Refining a minibinder against a Comamonadaceae thermonuclease family protein

Target sequence: MLKRWRRRARAAVLTALGLAGGLIGGWAGGWWDVPWLDDLGILGGLGGNRTPQACIVTKVSDGDTLQARCTQGSRKPALHKVRLRAIDAPELRQAYGQQARLALTRLCLSASFTLPPKPRTDQYGRLLLDLECGGVDVAQRMVGTGMAWVYHHEAQRYPALVALQAQARRSGKGLWGQAKPQEPWLWRKQHAR

Starting binder, 63 residues: QDDDERMFRLLDAINRLYEANRDRLDDEDGENLDMYRQLAEEALEDGEYDEFMRVVAAMLALL

Folding the sequences together gives this model.
Amino acid sequence: MLKRWRRRARAAVLTALGLAGGLIGGWAGGWWDVPWLDDLGILGGLGGNRTPQACIVTKVSDGDTLQARCTQGSRKPALHKVRLRAIDAPELRQAYGQQARLALTRLCLSASFTLPPKPRTDQYGRLLLDLECGGVDVAQRMVGTGMAWVYHHEAQRYPALVALQAQARRSGKGLWGQAKPQEPWLWRKQHAR
Amino acid sequence: QDDDERMFRLLDAINRLYEANRDRLDDEDGENLDMYRQLAEEALEDGEYDEFMRVVAAMLALL
């Protein structure tokens, strides 16, 4: 009787340490029937999914798209693709595409943010968000430095971004230093595959 | 030992890990790891140790 109690206590501690994210697989036995990781999260999360998800940017795909790992309480991390809703960055193979990707990477890589409740998604399952990275408004930085366009369908929602875009254009910043800057949505249309 | 030497050794170990896993990586992850390596080197040259560790954490997350 004493041996079983000590073994369960040890396994519970290792599972509870969250290290068990990597070690749980080694001790799957009876502990999977009592999901201690979920139980620790369940006690905090029994009110549904109202616990805010803490997210960390794990990679940047292009100048307006990134991936984040998000955790809600003690639940398993989930990967989310995030689309910055206010901006449209050059595509990777478009002029300034790699520069925009680098700019977003410098700004947001490994940055933390809190996922809002019930985030909107697009038809591809990407979360549509406005983000701050390191206290910096991402859309304002990307537009203001000429690394992205204001997304034209959102322009009326973001009059400050439209003003920043106009200023970046007058100053020849980033992509506005080109002789003929091309809208990313037009470029995508011409290079659809 | 100074912190610069330890950080260079960490980056070198990560670069060896990257080369050992290259065949498992898709093109996007490979391109990102190449970029992140350069960002980590820049951060270390600039003495930005917090930035270095943030970039290294992102590299490890892809590997």
């Amino acid at each position: 009787m004493l041996k079983r109690w000590r073994r369960r206590a040890r396994a519970a501690v290792l599972t509870a340490l969250g290290l068990a994210g990597g070690l749980i697989g080694g001790w799957a036995g009876g502990w999977w029937d009592v999901p201690w990781l979920d139980d620790l999260g369940i006690l905090g999360g029994l009110g549904g999914n109202r616990t805010p998800q803490a997210c960390i940017v794990t990679k940047v795909s292009d100048g307006d798209t990134l991936q984040a790992r998000c955790t809600q309480g003690s639940r398993k991390p989930a990967l989310h693709k995030v689309r910055l809703r206010a901006i449209d960055a050059p595509e990777l193979r478009q002029a300034y595409g790699q520069q925009a990707r680098l700019a977003l990477t410098r700004l947001c890589l490994s940055a933390s943010f809190t996922l809002p409740p019930k985030p909107r998604t697009d038809q591809y399952g990407r979360l549509l968000l406005d983000l701050e990275c390191g206290g910096v408004d991402v859309a304002q930085r990307m537009v203001g430095t000429g690394m992205a366009w204001v997304y034209h369908h959102e322009a009326q929602r973001y009059p400050a971004l439209v003003a920043l875009q106009a200023q970046a254009r007058r100053s020849g910043k980033g992509l506005w230093g080109q002789a003929k800057p091309q809208e990313p949505w037009l470029w995508r249309k011409q290079h659809a595959r | 030992q100074d912190d610069d030497e330890r950080m260079f050794r960490l980056l070198d170990a990560i670069n060896r890990l990257y080369e050992a896993n290259r065949d498992r990586l898709d093109d996007e992850d490979g391109e990102n790891l190449d970029m992140y390596r350069q960002l980590a080197e820049e951060a270390l040259e600039d003495g930005e140790y917090d930035e270095f560790m943030r970039v290294v954490a992102a590299m490890l997350a892809l590997l």

The site on this thermonuclease family protein combined a strand carrying K59, V60 and S61, a helix running from R101 to C108, and L109 and S110 just beyond it. It offered positive charges interspersed with hydrophobic side chains and accessible backbone, which the starting binder met with its second and third helices. All structures and binding outcomes here were computed, and none was measured.

1. Following M35A and L62Q, the binder was predicted to bind more weakly than the starting design. Binder M35, in helix 2, had rested on target R101, L102 and T105, while L62, in helix 3, had leaned on target K59. The variant could not be placed reliably. Both replacements removed hydrophobic surface, a plausible cost, though their effects could not be separated.

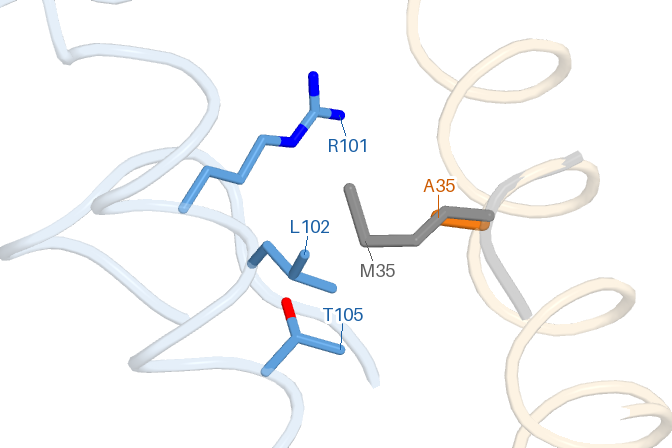
M35A overlaid on the earlier pose near target R101, L102 and T105, with the old side chain gray, the new one orange and target residues blue. Only one of the repeated predictions is pictured each time, with dashes for its possible hydrogen bonds; the text follows the consensus of the predictions, so the two can differ.

2. With E31R and A58M, engagement was expected to be impaired. Binder E31 had formed a salt bridge with target R101, and A58 had sat against target L109. No dependable pose emerged. Arginine may have turned attraction into repulsion, or methionine may have crowded a snug spot.

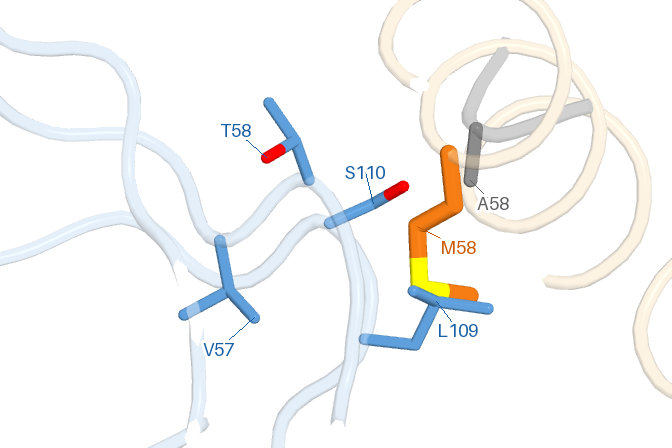
A58M overlaid on the earlier pose near target V57, T58, L109 and S110.

3. A43L was predicted to be worse. This helix 2 alanine had made no lasting contact with the target, and the variant's placement was uncertain, so the contacts offered no explanation.

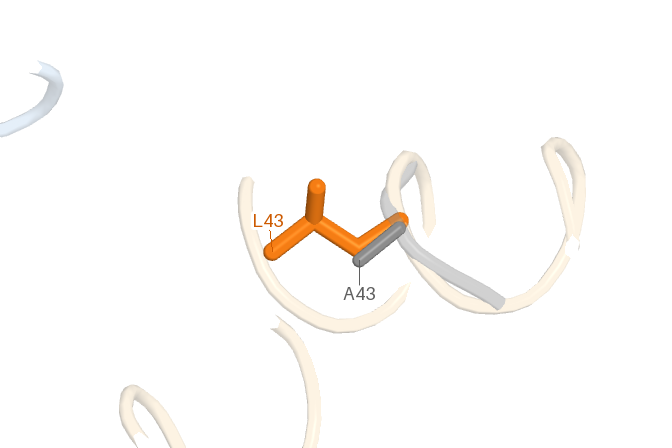
A43L overlaid on the earlier pose, with no target residue near enough to draw.

4. The variant with N32D and L62H showed a computed loss in affinity, and its pose was unresolved. Binder N32 had hydrogen bonded to target R101 and the backbone of V60. Aspartate cannot donate a hydrogen bond as asparagine can, and histidine is a more polar neighbor than leucine for the stem of target K59. Either might have mattered.

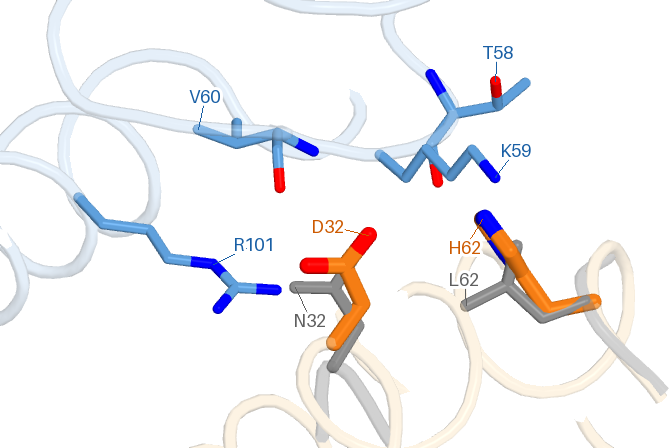
N32D and L62H overlaid on the earlier pose near target T58, K59, V60 and R101.

5. After M35F and E42Y, modelled binding was weaker, without a trustworthy pose. Binder E42 lost the charge it had used to pair with target R106. At position 35, a rigid ring may also have fitted target R101, L102 and T105 less well than flexible methionine.

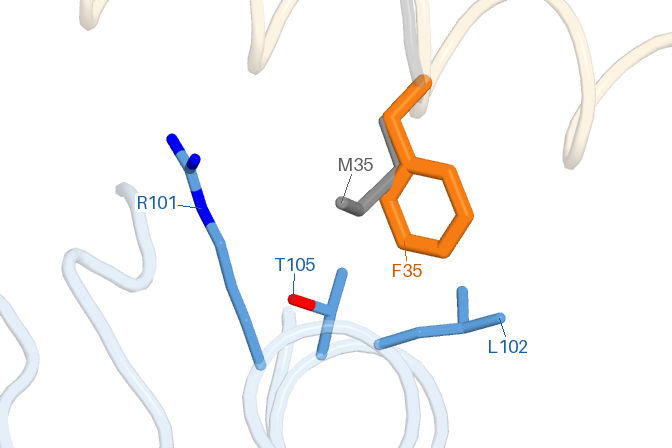
M35F overlaid on the earlier pose near target R101, L102 and T105.

6. Taking on M53Q was expected to impair engagement. Binder M53, in helix 3, had no persistent target contact at this stage, and the variant found no clear placement. The contacts left this result unexplained, and the starting design remained the best so far.

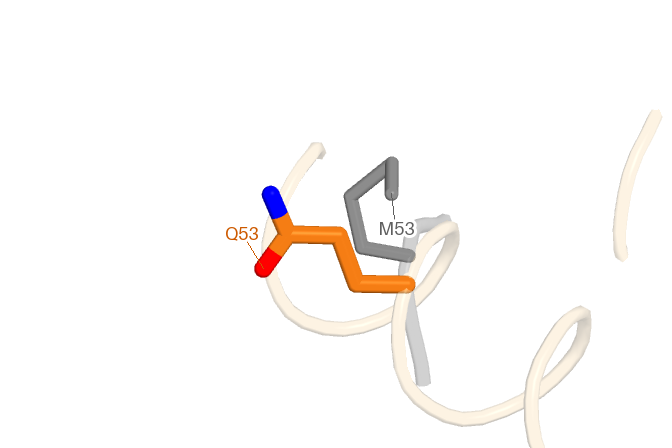
M53Q overlaid on the earlier pose, with no target residue within drawing range.

7. For E51M with A61M, the prediction was better binding, and both were carried forward. Neither helix 3 position had touched the target consistently. Now M51 lay against target R106, and M61 reached target I56 and T58. Binder R54 added a hydrogen bond to the backbone of target R106, while N32 lost its bond to target V60. The methionines probably helped by covering more nonpolar surface, including the arginine's carbon stem, though neither was tested alone.

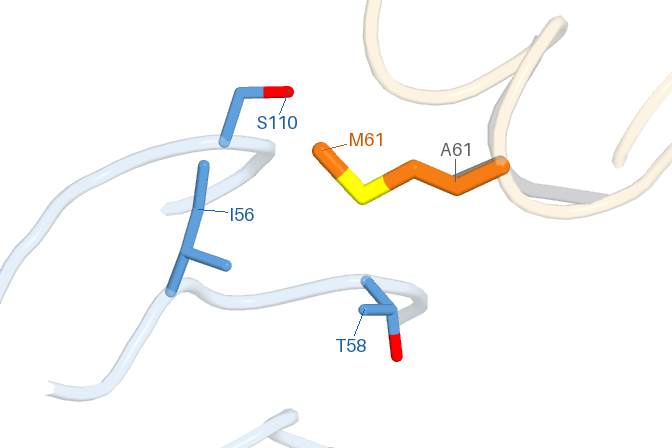
A61M near target I56, T58 and S110, with the old binder overlaid on the new pose.

8. The variant carrying R6Y and R54N showed a large predicted loss in affinity against the new best design. Binder R6, in helix 1, had made no regular target contact. Binder R54, however, had hydrogen bonded to the backbone of target R106 and L109, and had both packed against S110 and bonded to it through its own backbone. No reliable pose remained. The likelier cause was that asparagine was too short to replace arginine there.

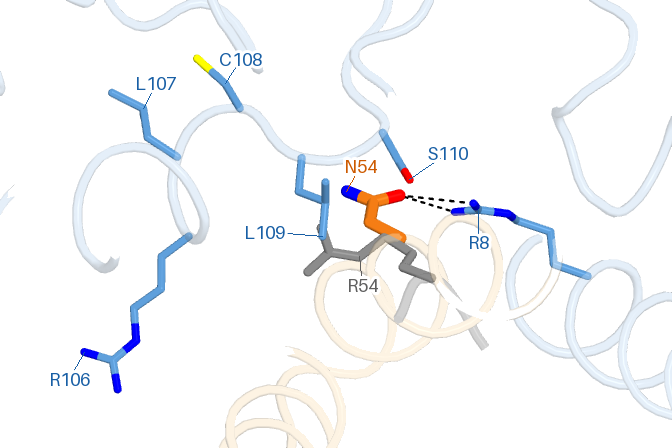
R54N with target R8, R106, L107, C108, L109 and S110.

9. Following I14V and M35R, the binder was predicted to bind far more strongly, and both were kept. Position 14, in helix 1, only grazed target V13 before and after. R35 lay against target R101 despite their shared charge, giving up methionine's contacts with L102 and T105. Binder V55 gained packing on target L109, and E28 gained a salt bridge to target K59 while losing its hydrogen bond to S61. The bonds from binder N32 to target R101 and from binder E42 to target R106 also disappeared. Arginines can stack, and the interface may have settled differently, but these contacts did not readily explain so large a gain.

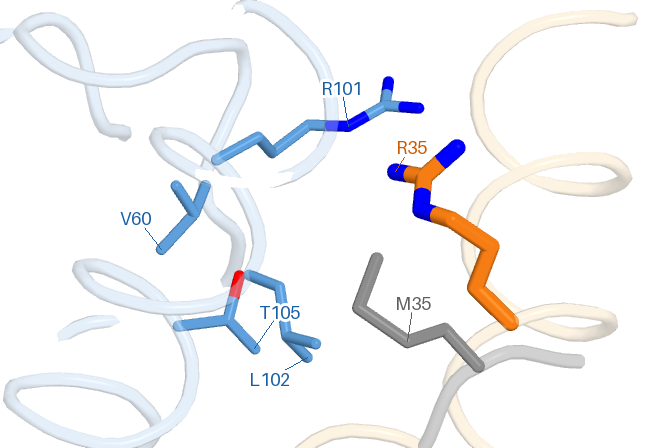
M35R with target V60, R101, L102 and T105.

10. With D50E and A58G, engagement was expected to be severely impaired. Binder position 50 went from no stable contact to brushing target A28 and W32. G58 kept alanine's backbone hydrogen bond to target S110 but lost its packing on L109. Binder V55 also left L109, although M61 picked up S110. Losing a methyl group and adding helix flexibility may have loosened this hydrophobic patch, though D50E could have contributed.

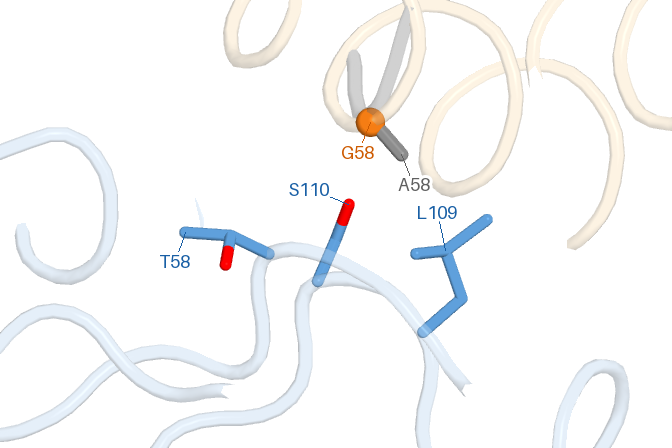
A58G with target T58, L109 and S110.

11. E48K with R54F was predicted to be far worse, and the complex could not be modelled with confidence. Binder E48, in a loop, had formed a salt bridge with target R106, which lysine would tend to repel. Phenylalanine could not supply the side-chain hydrogen bonds from R54 to the target backbone. Both changes were plausible causes.

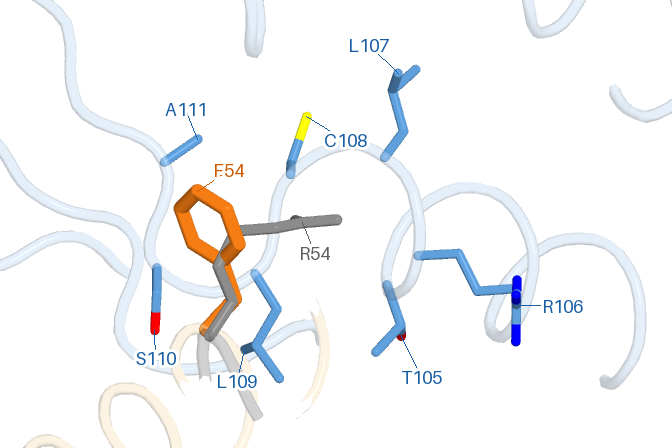
R54F overlaid on the earlier pose near target T105 through A111.

12. Variant R35Q showed a large computed loss in affinity. Where arginine had packed against target R101, glutamine only skimmed R101, L102 and T105. Binder E42 recovered its salt bridge to target R106, but V55 lost target L109. This single replacement suggested that arginine's reach and packing outweighed the cost of neighboring a like charge.

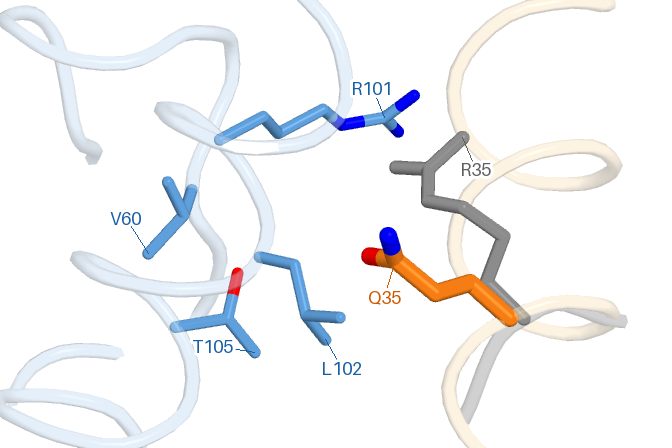
R35Q with target V60, R101, L102 and T105.

13. After N21Q and R24K, modelled binding was about as strong as before, and neither was kept. In binder helix 1, N21 had lightly touched target R6, and R24 had packed against it, charge beside like charge. Neither new residue held a contact, suggesting that this edge contributed little overall.

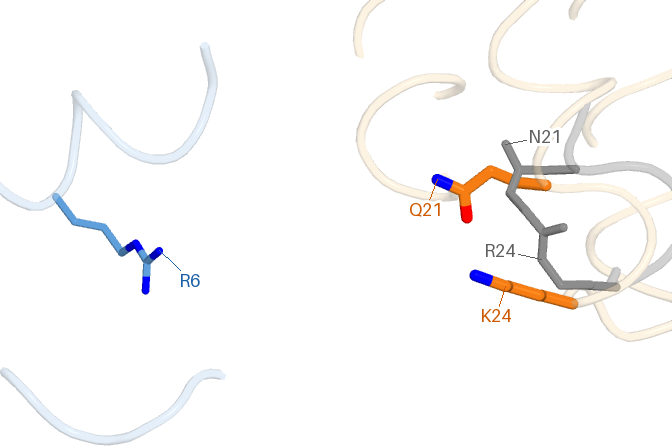
R24K and N21Q with target R6.

14. Taking on N32A was expected to enhance engagement, and this became the best design so far. Binder N32 had by now lost its original hydrogen bonds and made only glancing contact with target K59 and V60. Alanine packed against K59, and binder R35 gained a hydrogen bond to the backbone of V60. Removing an underused amide probably made room for the arginine, and alanine also suits a helix.

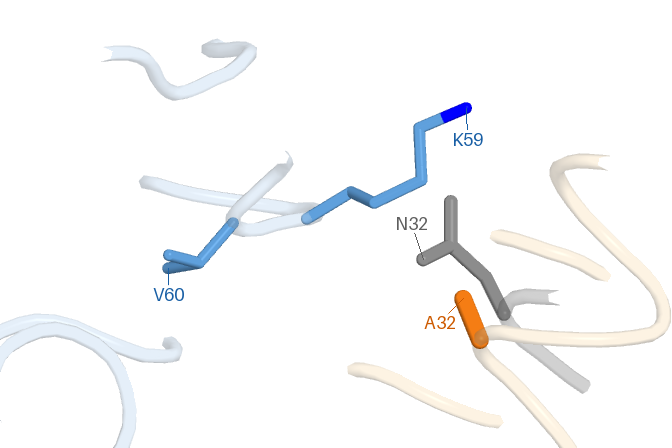
N32A with target K59 and V60.

15. For E28L with D29M, the prediction was far worse binding. Both acidic residues in binder helix 2 had formed salt bridges with target K59, and E28 had also packed against it. The variant had no credible pose, suggesting that hydrophobic side chains could not stand in for this pair of charges.

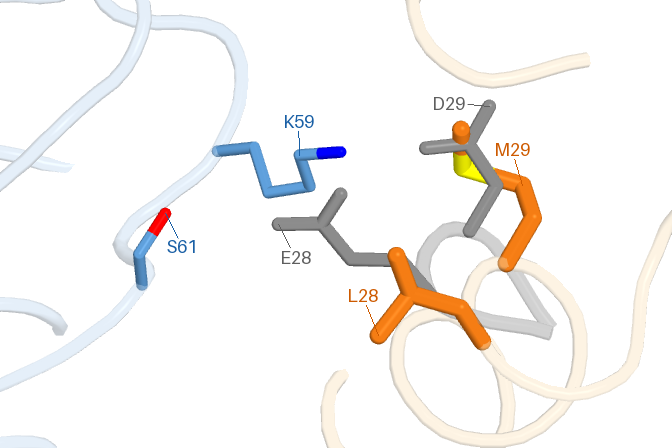
E28L and D29M overlaid on the earlier pose near target K59 and S61.

16. The variant with D3Q and R24L showed essentially no change in predicted affinity and was not kept. Binder position 3 stayed clear of the target. L24 packed on target K3 and R6, removing the like-charge pairing with R6 to no evident benefit.

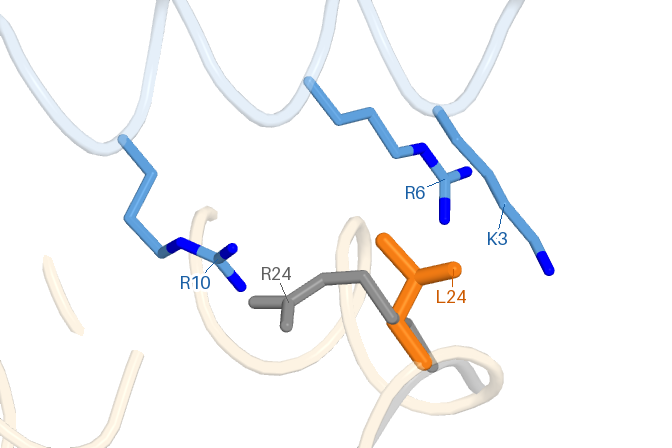
R24L with target K3, R6 and R10.

The best design overall came from step 14 and carried I14V, N32A, M35R, E51M and A61M. It was predicted to bind far better than the start, with a confidently modelled interface.

Final binder: QDDDERMFRLLDAVNRLYEANRDRLDDEDGEALDRYRQLAEEALEDGEYDMFMRVVAAMLMLL

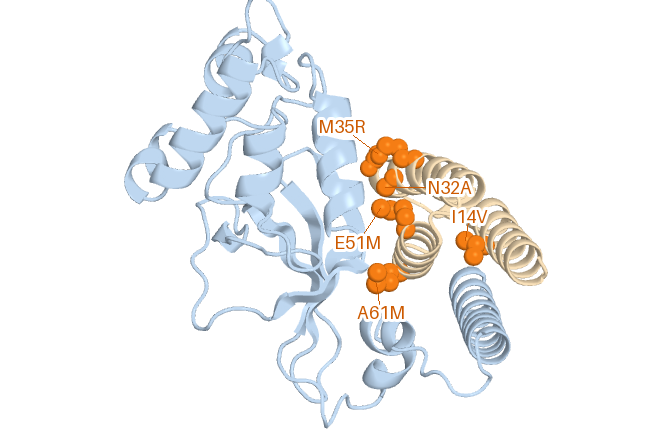
The final complex, with the target pale blue, the binder pale orange and side chains that differ from the start as orange spheres.

The predictions favored a binder that met both the charges and the carbon stems of the target's basic residues. Around target K59, that meant acids at binder 28 and 29, a small alanine at 32, and packing from Y36 and L62. Target R106 was served by binder E48 and M51. Arginine was preferred at binder 35, lying along target R101 and bonding to the V60 backbone, and at 54, bonding to the backbone of target R106 and L109.

The favored hydrophobic contacts placed binder V55 and A58 on target L109, M53 on target I24 and W36, and M61 on target L40, I56, T58 and R69. Binder position 24 appeared tolerant. The predictions argued against R35Q, A43L and M53Q, each tested alone. Less directly, because these changes came in pairs, they also argued against removing the acids facing target K59 and R106, replacing binder R54 or L62, or making A58 larger or smaller.